Side-chain swaps in an antibody Fv against the RelE toxin

The surface this Fv covers on RelE, an addiction module toxin from Enterobacterales, centres on a loop with exposed tryptophan, proline and acidic residues. Beside it lie part of a helix and several strands offering hydrophobic side chains, charges and open backbone. The structures and binding effects below may be plausible, but all are predicted and none is measured.

Target: MPELEWKRKADKQLSQIPEPYRSMIRDRIRELRNWPDVEHLVIEKLTDDKEQRRKLVVGNYRVLWKIVKGQPVVIEILEVLRRTSKTYSKR

Starting Fv: VH: QVQLVQSGAEVKKPGASVKVSCKASGYTFTDFWIHWVRQAPGQGLEWMGRIELQFEIPKYAPRLQDRVTMTRDTSTSTVYMELSSLRSEDTAVYYCARFNNNGRPGLDVWGQGTTVTVSS VL: DVVMTQSPLSLPVTLGQPASISCKSSQSIDNFNGDSGLNWFQQRPGQSPRRLIYKVSSRDSGVPDRFSGSGSGTDFTLKISRVEAEDVGVYYCMQSYQTPFTFGQGTRLEIK

The predicted pose of the binder on its target:
Amino acid sequence: MPELEWKRKADKQLSQIPEPYRSMIRDRIRELRNWPDVEHLVIEKLTDDKEQRRKLVVGNYRVLWKIVKGQPVVIEILEVLRRTSKTYSKR
Amino acid sequence: QVQLVQSGAEVKKPGASVKVSCKASGYTFTDFWIHWVRQAPGQGLEWMGRIELQFEIPKYAPRLQDRVTMTRDTSTSTVYMELSSLRSEDTAVYYCARFNNNGRPGLDVWGQGTTVTVSS
Amino acid sequence: DVVMTQSPLSLPVTLGQPASISCKSSQSIDNFNGDSGLNWFQQRPGQSPRRLIYKVSSRDSGVPDRFSGSGSGTDFTLKISRVEAEDVGVYYCMQSYQTPFTFGQGTRLEIK
Repeated sequence: MPELEWKRKADKQLSQIPEPYRSMIRDRIRELRNWPDVEHLVIEKLTDDKEQRRKLVVGNYRVLWKIVKGQPVVIEILEVLRRTSKTYSKR
Repeated sequence: QVQLVQSGAEVKKPGASVKVSCKASGYTFTDFWIHWVRQAPGQGLEWMGRIELQFEIPKYAPRLQDRVTMTRDTSTSTVYMELSSLRSEDTAVYYCARFNNNGRPGLDVWGQGTTVTVSS
Repeated sequence: DVVMTQSPLSLPVTLGQPASISCKSSQSIDNFNGDSGLNWFQQRPGQSPRRLIYKVSSRDSGVPDRFSGSGSGTDFTLKISRVEAEDVGVYYCMQSYQTPFTFGQGTRLEIK
């Protein structure tokens, strides 16, 4: 079962998000511990990203995260951002 | 061009095993997952399981869990599905399909199918 | 397991006329964002399935706009506005909300 490691930046960003969205985002992030049994989550991979970062979509918010190899596998939570036209989504 | 090419037809006796290959091309192999779906003659589609390809993490349909094994070889961009203790009801066309969890969820690309016939 | 139920199972249609296929799930397959993990596939005789639609209503590349999907929650519909000869085959819905992925029984579309 993967372990979650929160980068300080992500932790701070999440704390600044008002309820109910903060709790909803936290709950969805915790479900990443079920990787790869996450078909119900909305996940997008960043195009041409050498770090193989992924976005978890929660309403108008995007959680930037990645999987790090190891025993156990670690999931790093990098950022929690509000969606804009300039975010990591490529079309 | 994204493509999945499967190994050829197999004829087996009950109790034997079969190993079907599925070679991916046209995309980064470990970015997506491979699912296996089979179709008995004149029947619908039955999900068999999938394999996550970055860390080689399989999940199998409970009905097949004791008999199915999925593996991958990243150097050849190939996934394998092995079904053991074959029975006549395992006669089917076996498909590999790519799961697209990058904004377009579901099985977006399918292999051509591999016919496996189990007869005494 | 999520059970997917299609109707009708056999659908004879006159060329140029519309066709409609229903798919019902035994539980909601909507995700947190309101998107449903519903796919539609076409399987022509002797061929592999081909995906037509993902996320209820989004057409895959190269799928003619006469194919449209709608629905939410547990009730979904595939419509073909004007059936053409090449549309003959079996149509399946599938939920990709959770494993095991499950398919409807299939709807055989034929030209009468």

Numbering runs sequentially along each chain. Binder residues are marked VH or VL, and unmarked residues belong to RelE. Each candidate is compared with its parent, the best design up to that point.

Swapping VH glutamate 52 to threonine leaves computed binding about level, so the parent stays. In CDR-H2, the glutamate rests against Trp35 and Pro36 of the central loop. Threonine reaches only Pro36, while VH Gln54 gains a hydrogen bond to Gln52 and VH Phe55 touches Gly70, which may offset the loss.

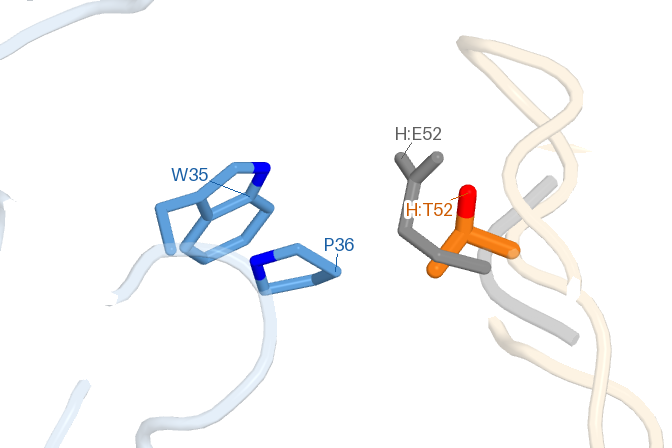
VH glutamate 52 (gray) to threonine (orange), with target Trp35 and Pro36 in blue. Throughout, dashed lines are the polar contacts of just the one model drawn; the text goes by what most predictions agree on, which may be fewer bonds.

Pairing VH glutamate 52 to asparagine with VL tyrosine 97 to leucine sends computed binding far down. In the parent, these positions touch Trp35 and Pro36 and, from CDR-L3, His40. The candidate cannot be placed reliably on RelE, so contacts cannot say which swap is responsible.

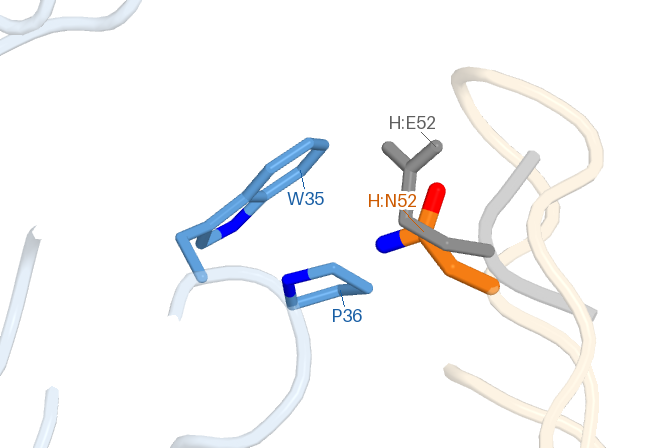
VH glutamate 52 to asparagine, beside Trp35 and Pro36.

With VL asparagine 33 to leucine and VL tyrosine 97 to histidine, computed binding also drops steeply. The CDR-L1 asparagine hydrogen bonds to the backbone of Val57 and Gly59, which a leucine side chain cannot do. That is a possible cause, but the binding geometry is uncertain and neither swap is isolated.

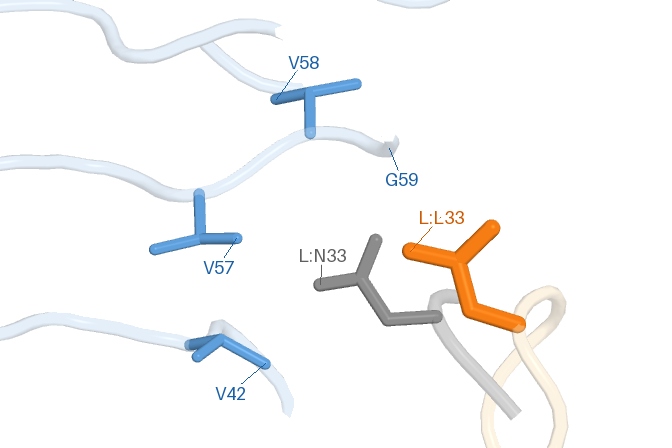
VL asparagine 33 to leucine, overlaid on the parent's pose near Val42, Val57, Val58 and Gly59.

Changing VL asparagine 33 to glutamate brings computed binding up. Glutamate keeps a hydrogen bond to the Gly59 backbone, lies along Val42, Val57 and Val58, and forms a salt bridge with Arg28. Its extra length and negative charge seem to suit a valine patch bordered by arginine. VL Asn31 also meets His40, although VL Tyr97 loses its backbone bond there. This candidate becomes the parent.

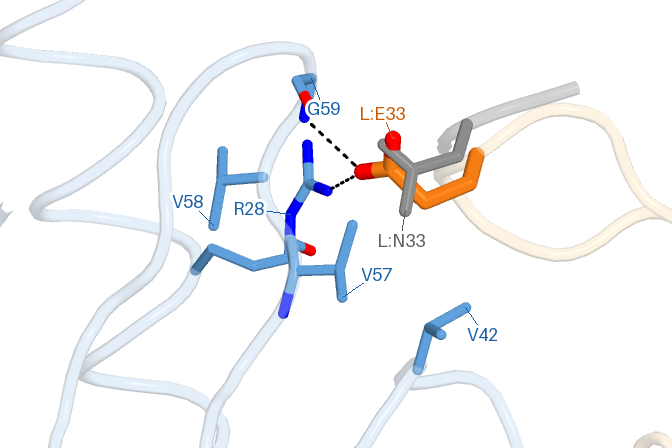
VL asparagine 33 to glutamate, with Arg28, Val42, Val57, Val58 and Gly59.

VH phenylalanine 55 to leucine raises computed binding and is carried forward. Both side chains touch Ile67 and Lys69, but leucine trades a contact with Gly70 for one with Val73. The smaller, branched group may let its neighbours settle closer: VH Glu52 now hydrogen bonds to Trp35, VH Thr30 bonds to Gln52, and VH Gln54 rests on Ile67.

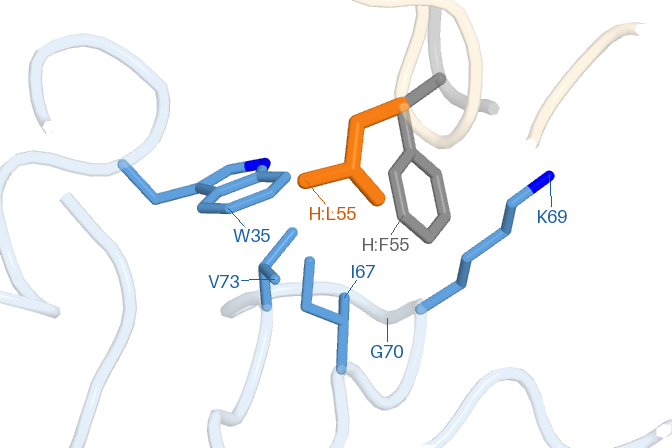
VH phenylalanine 55 to leucine, among Trp35, Ile67, Lys69, Gly70 and Val73.

When the swap is VH glutamate 52 to methionine, computed binding goes far down. No dependable model of the complex emerges, so any explanation is tentative. Methionine cannot reproduce the glutamate's hydrogen bond to Trp35. Since threonine is tolerated in the starting design, lost polarity or awkward shape seems a likelier cause than lost charge alone.

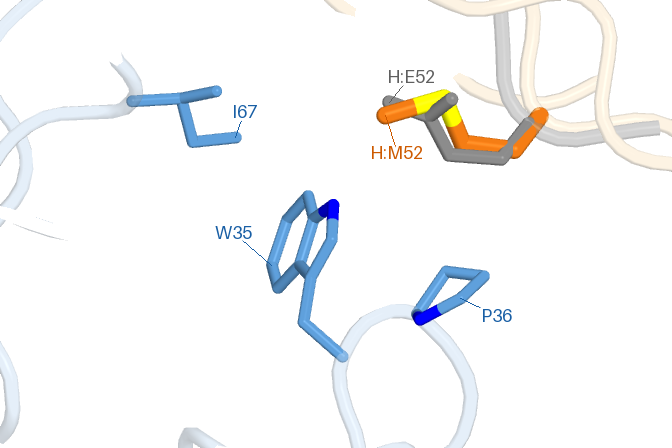
VH glutamate 52 to methionine, near Trp35, Pro36 and Ile67.

Taking VH leucine 55 to tyrosine lowers computed binding. The ring keeps Ile67 and Lys69 and reaches Trp35, but leaves Val73. The neighbouring contacts that arrive with leucine, from VH Thr30, VH Glu52 and VH Gln54, disappear. With phenylalanine and tyrosine both behind leucine, this patch appears to prefer a compact aliphatic group.

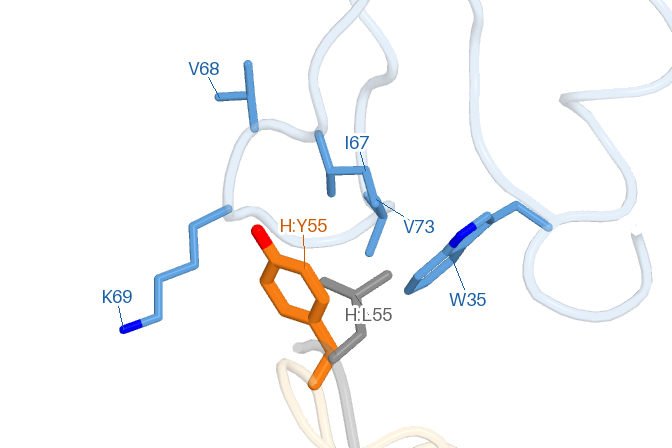
VH leucine 55 to tyrosine, with Trp35, Ile67, Lys69 and Val73.

A charge reversal, VL glutamate 33 to arginine, takes computed binding down. Arginine still touches Val42 and finds its own salt bridge with Glu44, but gives up Arg28, Val57, Val58 and Gly59. The new ion pair apparently cannot replace glutamate's combination of packing, hydrogen bonding and charge pairing.

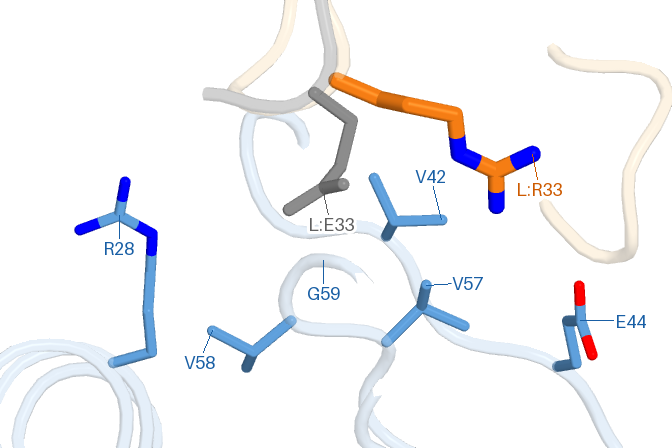
VL glutamate 33 to arginine, with Arg28, Val42, Glu44 and Val57 through Gly59.

In CDR-H1, VH tryptophan 33 to phenylalanine moves computed binding up, giving a new parent. The smaller ring covers the same residues, Trp35 and Pro36, and across the interface VL Phe32 gains a backbone hydrogen bond with His40. That bond also appears in the two preceding candidates, so the contacts do not really explain the gain.

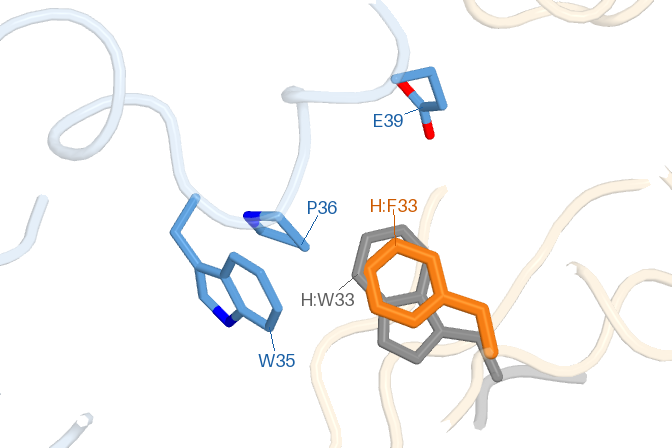
VH tryptophan 33 to phenylalanine, beside Trp35, Pro36 and Glu39.

For VL phenylalanine 32 to threonine together with VL threonine 99 to arginine, computed binding goes down. The arginine turns a glancing approach to Asp37 and Glu39 into salt bridges. However, the new threonine retains only Arg28 and His40, losing the ring's contacts with Glu31 and Leu41, and VH Phe99 comes off Glu39. Lost packing may outweigh the added charge pairing, though the swaps cannot be judged separately.

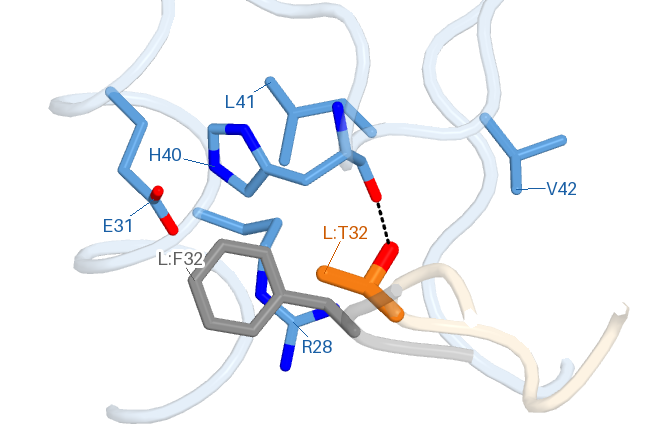
VL phenylalanine 32 to threonine, with Arg28, Glu31, His40 and Leu41.

Combining VH phenylalanine 32 to tyrosine with VH asparagine 102 to glycine lifts computed binding, and both pass into the parent. Tyrosine lies against Lys45, whereas the phenylalanine has no consistent partner. In CDR-H3, the asparagine's contacts with Glu44 and Lys45 give way to main-chain hydrogen bonds from VH Gly102 and VH Asn101 to the Ile43 backbone, while VH Asp31 loses its salt bridge to Lys45. Glycine's small size and flexibility may let the loop align with the strand, but the credit belongs to the pair.

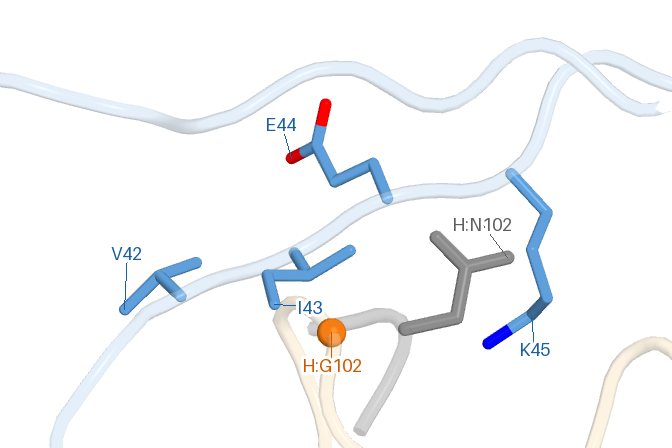
VH asparagine 102 to glycine, alongside Val42, Ile43, Glu44 and Lys45.

VH asparagine 101 to phenylalanine plus VL glutamate 33 to asparagine pulls computed binding down. Phenylalanine preserves the backbone bond with Ile43 but replaces a hydrogen bond to Val38 with packing. The restored VL asparagine loses the Arg28 salt bridge and only grazes the valine patch, and its neighbours lose contacts with His40 and Glu31. The earlier single swap at VL position 33 makes this reversion a likely contributor, leaving the phenylalanine's effect unresolved.

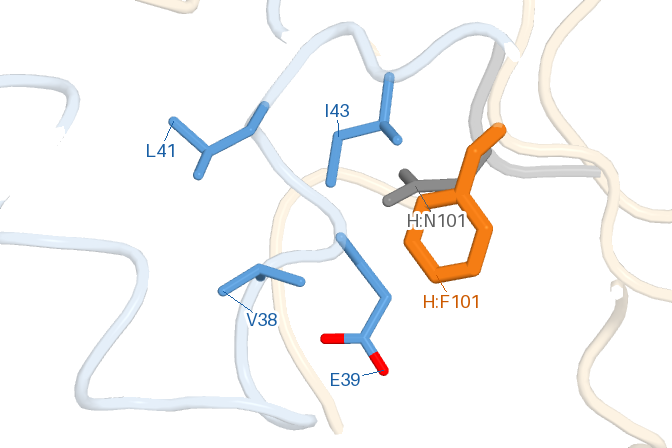
VH asparagine 101 to phenylalanine, near Val38, Glu39, Leu41 and Ile43.

After VH glycine 102 to arginine, computed binding falls. Arginine leans on Lys45, but the backbone pairing between CDR-H3 and Ile43 is gone, as are the VH Phe99 contact with Glu39 and the VL Glu33 bridge to Arg28. Neither arginine nor asparagine shows that backbone pairing, suggesting that their side chains keep the loop from lining up.

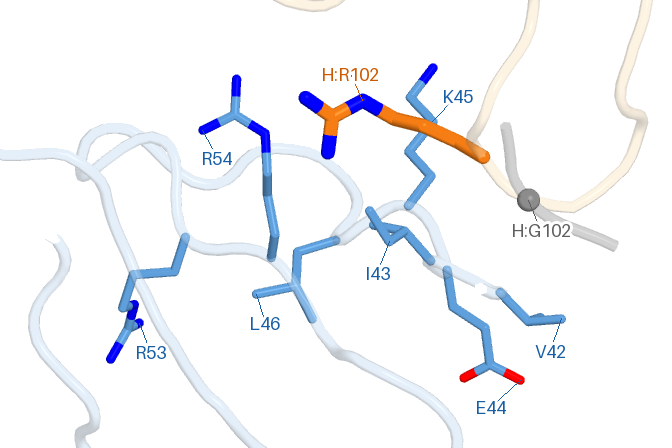
VH glycine 102 to arginine, with Val42 through Leu46, Arg53 and Arg54.

A candidate carrying VH phenylalanine 99 to arginine and VL phenylalanine 32 to lysine sees computed binding go down sharply. Arginine stays on Glu39 and adds a salt bridge, lysine pairs with Glu31 while keeping most of the ring's partners, and VH Asp31 regains its bridge to Lys45. These contacts do not account for the drop. One possibility is that stripping water from the new charges costs more than their pairing returns.

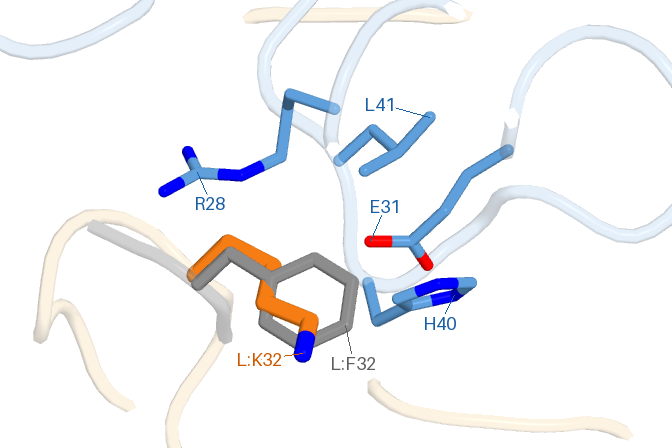
VL phenylalanine 32 to lysine, with Arg28, Glu31, His40 and Leu41.

With VH aspartate 31 to tyrosine and VH arginine 50 to lysine, computed binding is essentially unchanged, and the parent is retained. Tyrosine extends beyond the aspartate's partners, Lys45 and Gln52, to Arg54 and the backbone of Leu46 and Arg53. Lysine keeps the arginine's salt bridge to Asp37 and adds Glu39. The swaps could each be neutral or could cancel.

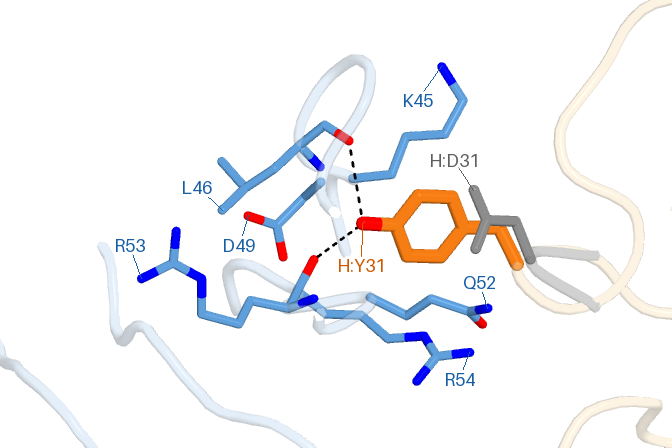
VH aspartate 31 to tyrosine, near Lys45, Leu46, Gln52, Arg53 and Arg54.

The best design overall combines VH Tyr32, VH Phe33, VH Leu55, VH Gly102 and VL Glu33. Its computed binding is far above that of the start, and its interface is modelled with confidence.

Final Fv: VH: QVQLVQSGAEVKKPGASVKVSCKASGYTFTDYFIHWVRQAPGQGLEWMGRIELQLEIPKYAPRLQDRVTMTRDTSTSTVYMELSSLRSEDTAVYYCARFNNGGRPGLDVWGQGTTVTVSS VL: DVVMTQSPLSLPVTLGQPASISCKSSQSIDNFEGDSGLNWFQQRPGQSPRRLIYKVSSRDSGVPDRFSGSGSGTDFTLKISRVEAEDVGVYYCMQSYQTPFTFGQGTRLEIK

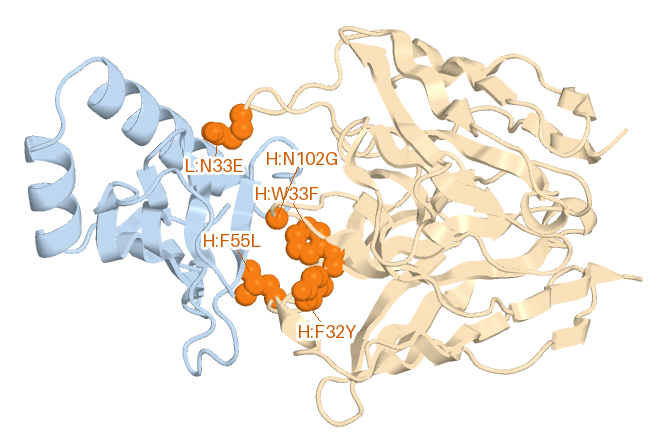
The final complex, with RelE pale blue, the Fv pale orange and side chains that differ from the start as orange spheres.

Against this surface, the predictions favor moderately sized hydrophobic groups: phenylalanine at VH 33 over Trp35 and Pro36, and leucine at VH 55 against Ile67, Lys69 and Val73. They also favor keeping the rings at VL 32, VL 97 and VH 99 around Glu39 and His40, although that evidence comes entirely from paired swaps.

Among polar contacts, the preference is for glutamate at VL 33, reaching Arg28 across the valine patch, and for glutamate or possibly threonine at VH 52. Glycine at VH 102 with tyrosine at VH 32 suits the strand from Ile43 to Lys45. Basic residues at VH 50 and VH 59 pair with Asp37, though no candidate removes those charges.

The predictions argue against aromatics at VH 55, methionine at VH 52, and arginine at VL 33 or VH 102. They also discourage trading interface rings for extra salt bridges, since computed binding can go down even as ion pairs are added.